A lone tryptophan sat in a loop at this binding site, just past a helix that mixed glutamates with a small hydrophobic patch. The target was an HTH luxR-type domain-containing protein from Bradyrhizobium, possibly just one domain of it. All the structures and binding outcomes here were computed, and none was measured.

Target sequence: MSPREKRLLRRLAQGKTDRKIAAEIGGRQDQIALQRHRLIERLQIRSQEQLEALAEEFAGWPERTGDGKPESGRRQP

Starting minibinder, 73 residues: SEEFEFEFTEEDEREARGASPEVRRHVAAIRRARSREATLRAIIRLSNVGTPDAKRLARRLLREYREQRRRAA

Co-folded model of the target and the binder:
């Protein structure tokens, strides 16, 4: 999985819109939408739980900063 | 090496034993997986069978995988 795909996967797990993802990792909103569709198809993602599990495995989500406690993202409700 | 052994509970074993042949084939694929990636992808394939039994078992296995992975890390 490429570095860009990992950045995309992580932000999908965070629940971000394509517009916000484009602002954070670069590209146009429609490019992000295409890349998202391709990634979802390739990984066969059909649920939020599957998306989160894949992001944990491949994209370093949530961040782990040395205390062993899992975080679901610092800015999420 | 990076081998990973997924642990089925007795409840998982019982549910798999009563499942359709297709679900049981996917459970066997999960048992044969030797890495975290292979295990996770096999659980997702089980979920994508799409029957209520496959979805229910896969959801439980996915939660157990995430817990076991976290404890092993």
């Amino acid at each position: 999985m490429s570095p860009r795909e990992k950045r995309l996967l992580r932000r999908l797990a965070q629940g971000k819109t394509d517009r916000k993802i484009a602002a954070e990792i670069g590209g146009r909103q429609d490019q992000i939408a295409l890349q998202r569709h391709r990634l979802i198809e390739r990984l066969q993602i059909r649920s939020q739980e599957q998306l989160e599990a894949l992001a944990e495995e491949f994209a370093g989500w949530p961040e782990r900063t040395g205390d062993g406690k899992p975080e679901s993202g610092r800015r999420q409700p | 090496s990076e081998e990973f052994e997924f642990e089925f509970t007795e409840e998982d074993e019982r549910e798999a034993r009563g499942a359709s042949p297709e679900v049981r084939r996917h459970v066997a694929a999960i048992r044969r997986a030797r890495s975290r990636e292979a295990t996770l992808r096999a659980i997702i394939r089980l979920s994508n069978v799409g029957t209520p039994d496959a979805k229910r078992l896969a959801r439980r296995l996915l939660r157990e995988y995430r817990e076991q992975r976290r404890r092993a890390a």

The binder met the target with its third and fourth helices. Each variant was made from, and compared with, the best design up to that point, which I'll call the baseline.

L40→Y changed a leucine in binder helix 3 that rested against the target's A53, L54 and E57. In this mutant, predicted binding was greatly diminished. The tyrosine variant could not be placed reliably on the target, so its contacts were unknown. A rigid ring with a polar tip was probably too much for the space the leucine had occupied.

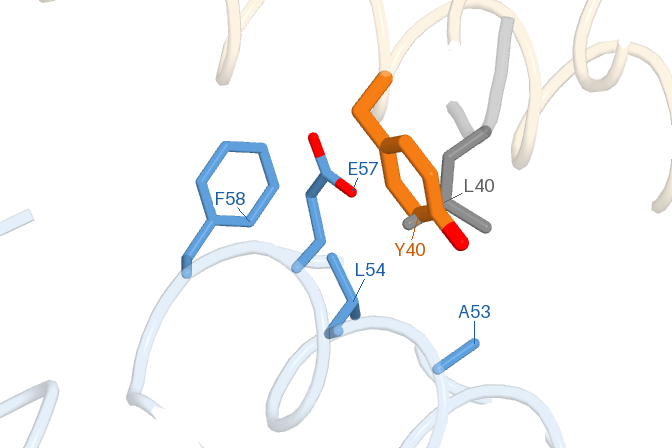
L40→Y, with the old side chain in gray, the new one in orange, and target residues A53, L54, E57 and F58 in blue. These views use one predicted model apiece and draw its polar contacts as dashes; some don't hold up in repeat predictions, and the text doesn't count them.

L62→R replaced a helix 4 leucine that lay against the target's E49 and Q50. Binding was computed to be about the same, and the baseline stayed. The arginine formed a salt bridge with E49 but left Q50. Among other shifts, binder N48 gained a hydrogen bond to Q50, while binder R66 lost the target's E52 and A53. The gains and losses may simply have cancelled.

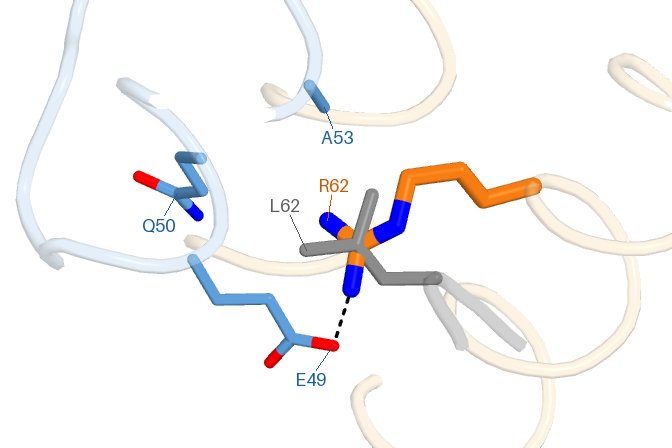
L62→R beside target residues E49, Q50 and A53.

N48→Q lengthened a helix 3 asparagine that hydrogen-bonded to the backbone of target Q44 and touched target R46. For the modelled complex, this was an affinity-enhancing change, and it became the baseline. The glutamine kept both contacts, added packing against Q44 and hydrogen-bonded to R46. Its extra methylene likely let the same amide chemistry reach the target more comfortably.

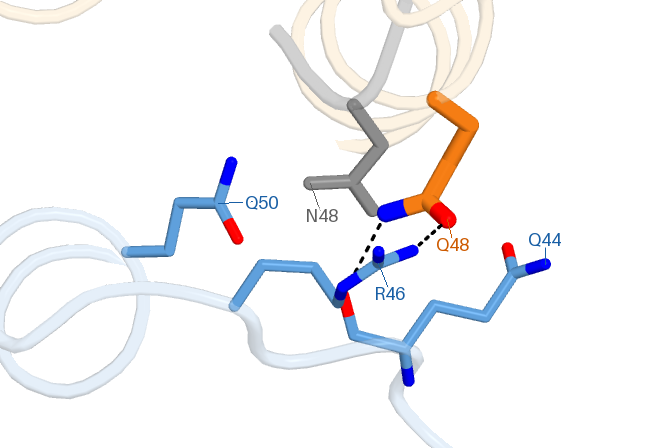
N48→Q with target residues Q44, R46 and Q50.

S47→Y put an aromatic ring in place of a helix 3 serine that hydrogen-bonded to target Q50. With this mutation, predicted affinity fell sharply. No dependable binding mode emerged. My reading is that the serine sat too close to the target for a tyrosine to fit, and that a hydroxyl held so much farther out could not make the same bond.

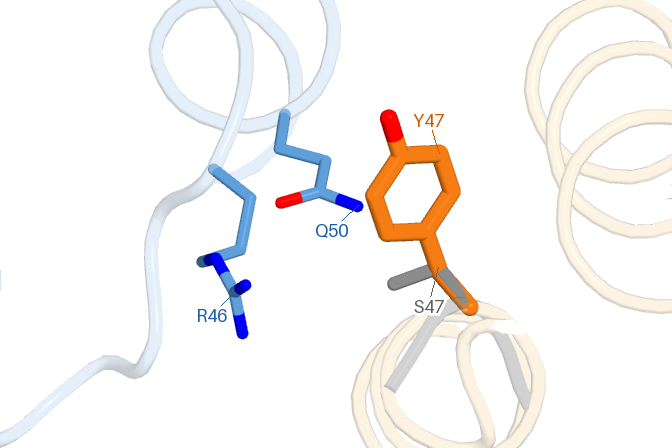
S47→Y laid onto the baseline's pose, near target residues R46 and Q50.

L40→M exchanged the binder leucine over the target's A53, L54 and E57 for another hydrophobic residue. The mutant's modelled binding was much diminished, and its position on the target was uncertain. Methionine is close to leucine in size but unbranched and more flexible. Taken with the tyrosine result, that suggested this spot depended on leucine's shape as well as its greasiness.

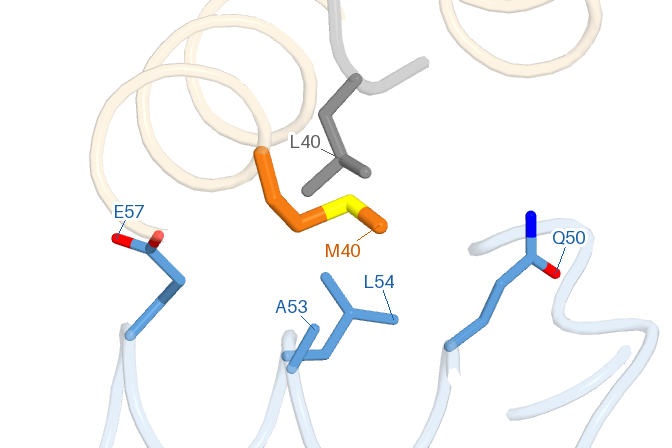
L40→M among target residues Q50, A53, L54 and E57.

R70→T altered a helix 4 arginine that had no consistent contact with the target. The computation gave far weaker binding. The threonine made no lasting contact either, although neighbouring binder R69 traded its hydrogen bond to the backbone of target E56 for a salt bridge with that residue. These contacts hardly explain so large a drop. Threonine's poor helix propensity may have contributed.

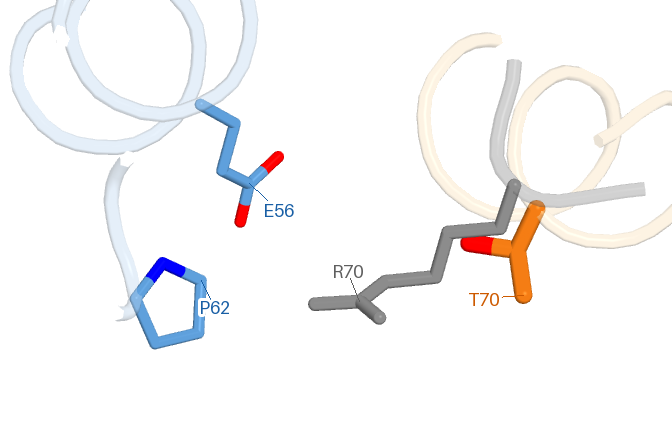
R70→T, shown with target residues E56 and P62.

R69→D reversed the charge of a helix 4 arginine that leaned on target E56, hydrogen-bonded to its backbone and formed a salt bridge with target E57. In the complex, this was predicted to be a strongly affinity-reducing change. There was no trustworthy structure to inspect, but a short acidic side chain would be expected to lose those bonds and repel both glutamates.

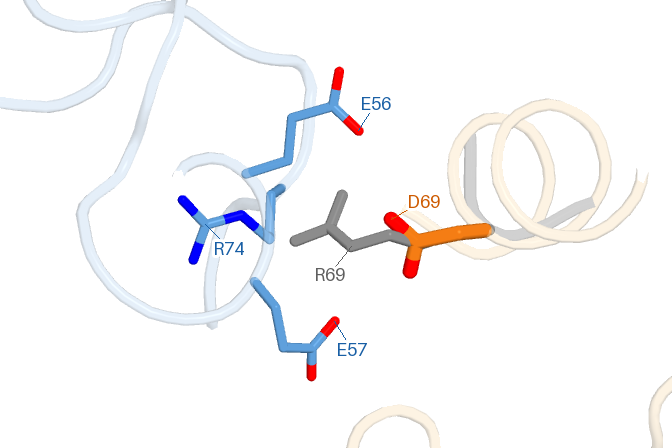
R69→D superimposed on the baseline's pose, with target residues E56, E57 and R74.

I44→V took one carbon off a helix 3 isoleucine that nestled against the target's Q44, Q50 and L54. Through this mutation, expected affinity fell steeply. The binder no longer settled into a convincing orientation. Valine keeps the beta branch and the hydrophobic character, so the likely problem was reach, with the shorter side chain leaving a gap in the interface.

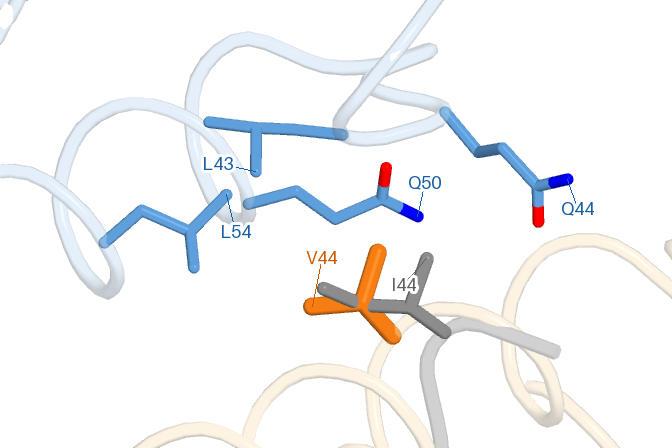
I44→V next to target residues L43, Q44, Q50 and L54.

R36→H swapped out a helix 3 arginine that lay along target E57 and paired with its charge. Predicted binding of the mutant was severely diminished. The histidine's contacts could not be assigned with confidence. Being shorter and mostly uncharged at neutral pH, it probably could not maintain the salt bridge.

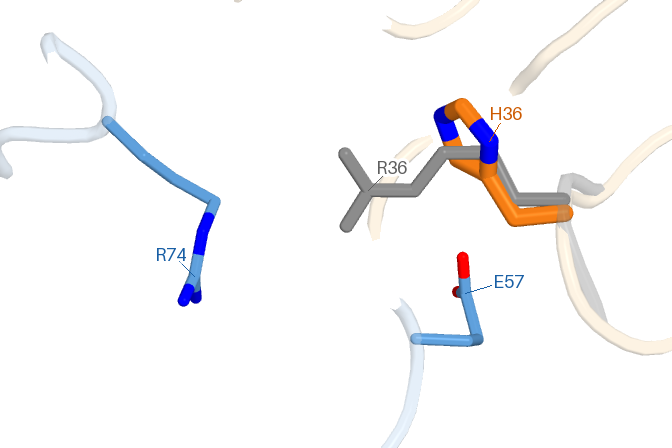
R36→H overlaid on the baseline's pose, with target residues E57 and R74.

Q48→N + L62→F restored the original asparagine where the binder's glutamine engaged target Q44 and R46, and replaced the leucine touching target E49 and Q50. Much weaker binding was computed for the pair. N48 kept the bond to the Q44 backbone but hydrogen-bonded to Q50 instead of R46, and F62 lay against target A53. Binder R66 lost its hold on target E52 and A53, binder R69 lost its backbone bond to target E56, and binder R41 came near the like-charged target R42. The ring may have displaced R66, but the variant also undid an earlier gain, so the phenylalanine's share was unclear.

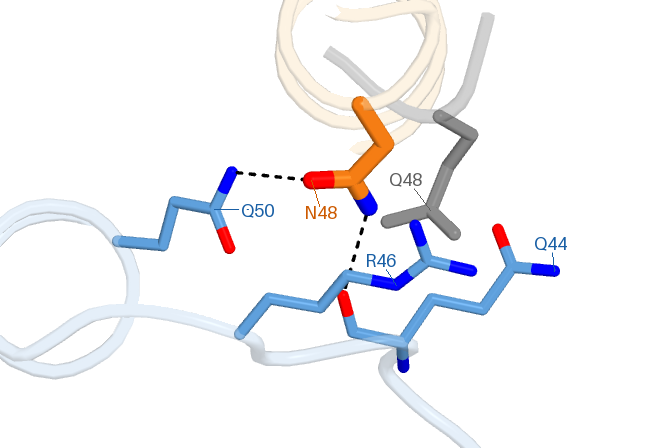
The Q48→N mutation of the pair, with target residues Q44, R46 and Q50.

I44→A cut the binder isoleucine that contacted target Q44, Q50 and L54 down to a methyl group. For the modelled complex, it was a heavily affinity-reducing change. As with valine, no reliable arrangement was found, which fit the idea that this position needed enough hydrophobic volume to reach L54.

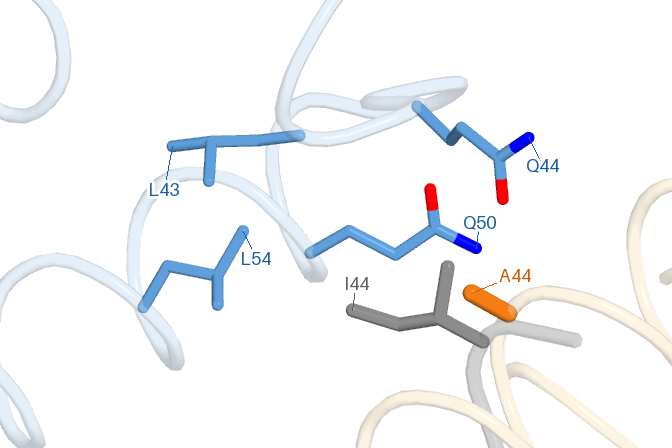
I44→A facing target residues L43, Q44, Q50 and L54.

E37→Q neutralized a helix 3 glutamate that sat against target F58. With the binder modified this way, predicted affinity rose, and the mutation joined N48→Q in the baseline. The glutamine stayed on F58 and also touched target E57. Since the two side chains are nearly the same shape, the gain plausibly came from removing a negative charge beside an acidic stretch of the target.

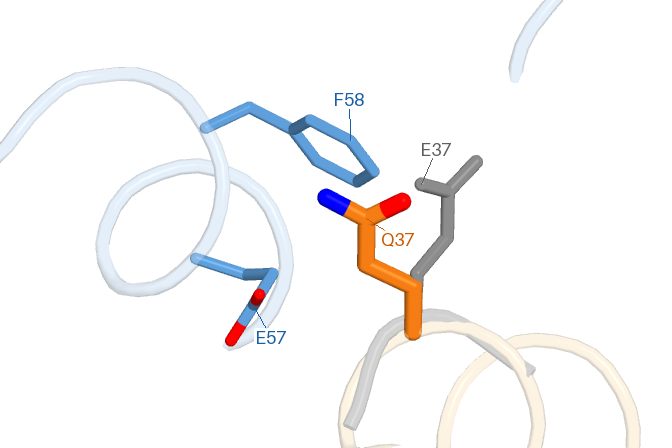
E37→Q alongside target residues E57 and F58.

I44→H introduced an imidazole at the binder isoleucine, which in this baseline touched target Q50 and L54. This mutant's computed binding was greatly diminished, with no well-defined complex. A flat, polar ring was presumably a poor match for the surface around L54. Together with valine and alanine, it suggested that both size and aliphatic character mattered here.

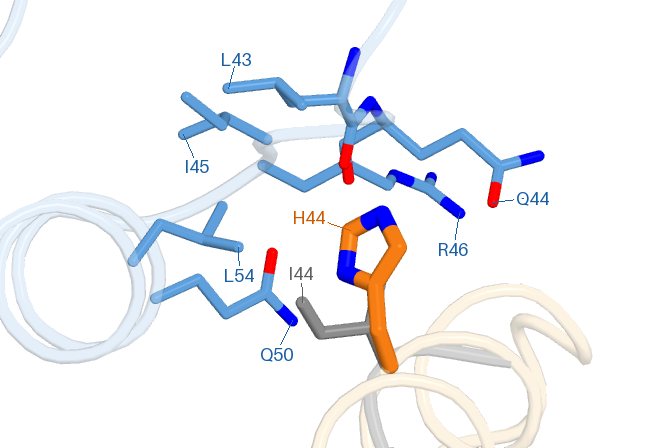
I44→H placed on the baseline's pose, amid target residues L43, Q44, I45, R46, Q50 and L54.

S1→D + R41→F changed the binder's N-terminal serine, which had no persistent target contact, and a helix 3 arginine that only grazed target F58. The prediction was tighter binding, and both mutations went into the baseline. F41 packed against target L54 and F58, while D1 sat near the like charge of target E57. Binder Q37 gained a hydrogen bond to E57, and binder Q48 gained one to target Q44 while letting go of R46. Better coverage of the hydrophobic patch seemed the likeliest explanation, but neither mutation was tried alone, so the credit belonged to the pair.

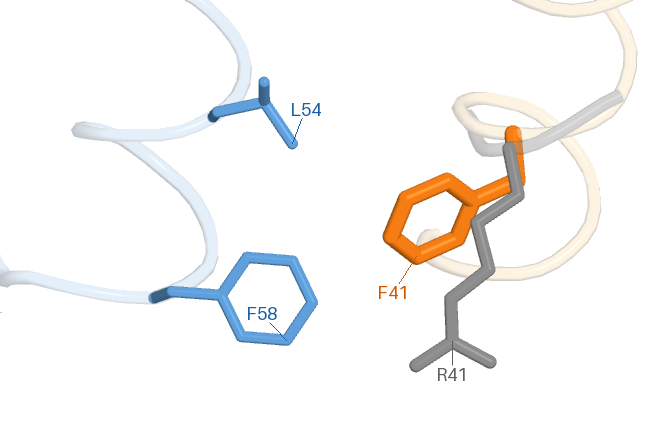
The R41→F mutation of the pair, with target residues L54 and F58.

S47→V replaced the binder serine bonded to target Q50 with a small hydrophobic residue. In the complex, this was modelled as a sharply affinity-reducing change. The valine touched target R46, but the bond to Q50 was gone, and binder Q48 also lost its bond to the backbone of target Q44. Like the tyrosine result, this pointed to a need for a compact side chain with a hydroxyl close to the helix.

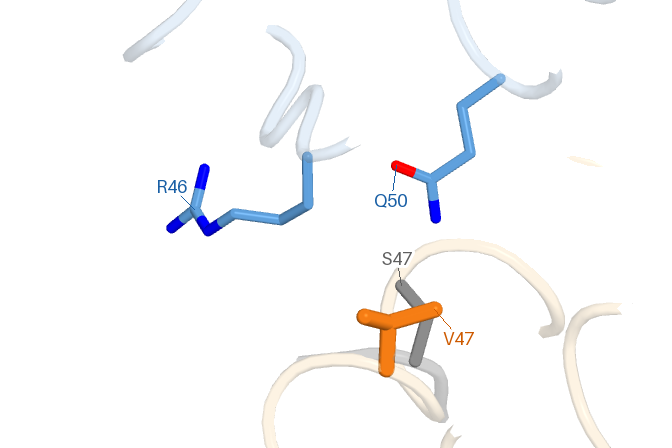
S47→V with target residues R46 and Q50, the baseline binder laid onto the variant's pose.

R69→L removed the charge from the helix 4 arginine that held the target's E56 backbone and E57 side chain. Through this mutation, computed affinity fell a long way. The leucine only brushed E57, and a new contact between that glutamate and binder L40 evidently did not compensate. Leucine suits helices and carries no charge, so the earlier aspartate result probably reflected the loss of arginine's bonds as well as any repulsion.

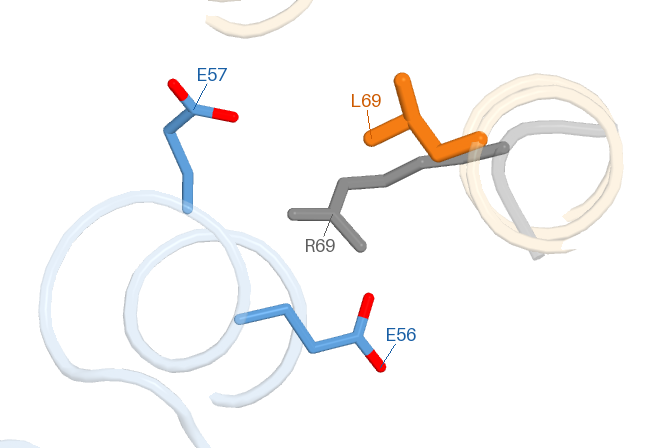
R69→L near target residues E56 and E57.

L40→N + L62→V changed two binder leucines, the first resting on target A53 and L54 and the second on target E49 and Q50. The double mutant's predicted binding was drastically diminished, and it could not be positioned with any certainty. A polar amide on the hydrophobic patch was a reasonable suspect, given the other results at position 40. Valine could also have cost packing or helix stability, and the two effects could not be separated.

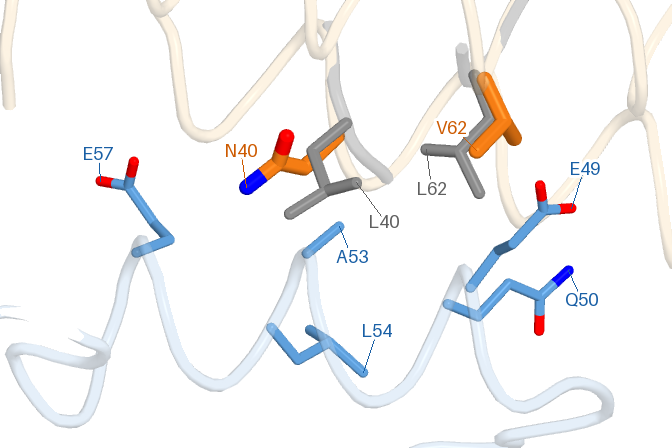
L40→N + L62→V laid onto the baseline's pose, with target residues E49, Q50, A53, L54 and E57.

The best design overall carried S1→D + E37→Q + R41→F + N48→Q. It was predicted to bind far better than the starting design, with a confidently modelled interface.

Final sequence: DEEFEFEFTEEDEREARGASPEVRRHVAAIRRARSRQATLFAIIRLSQVGTPDAKRLARRLLREYREQRRRAA

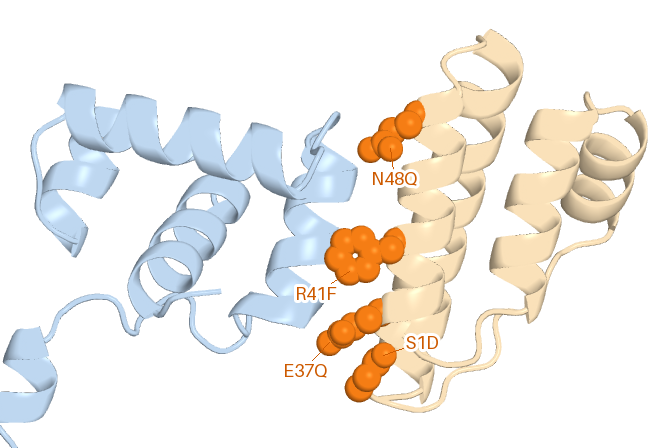
The whole final complex, with the target in pale blue, the binder in pale orange and the side chains that differ from the start as orange spheres.

What the predictions favored was a closely fitted hydrophobic centre on binder helix 3, with leucine at 40 over the target's A53 and L54 and isoleucine at 44 against its Q50 and L54. Phenylalanine at 41 extended that surface to target F58, though it was only tested together with D1. Around the centre, they favored neutral polar residues on the binder: glutamine at 37 beside target E57 and F58, serine at 47 bonding to target Q50, and glutamine at 48 reaching target Q44.

The target's glutamates were met by binder arginines, with R36 and R69 on E57, R66 on E52 and E56, and R59 and R63 on E49. Of these, only R36 and R69 were tested by mutation. Binder position 62 accepted leucine or arginine about equally.

The predictions argued against reshaping binder L40 or I44 even conservatively, putting bulk at 47, keeping an acid at 37, or giving up the long, positively charged side chains at 36 and 69. They also favored arginine over threonine at 70, even though neither made steady contact with the target.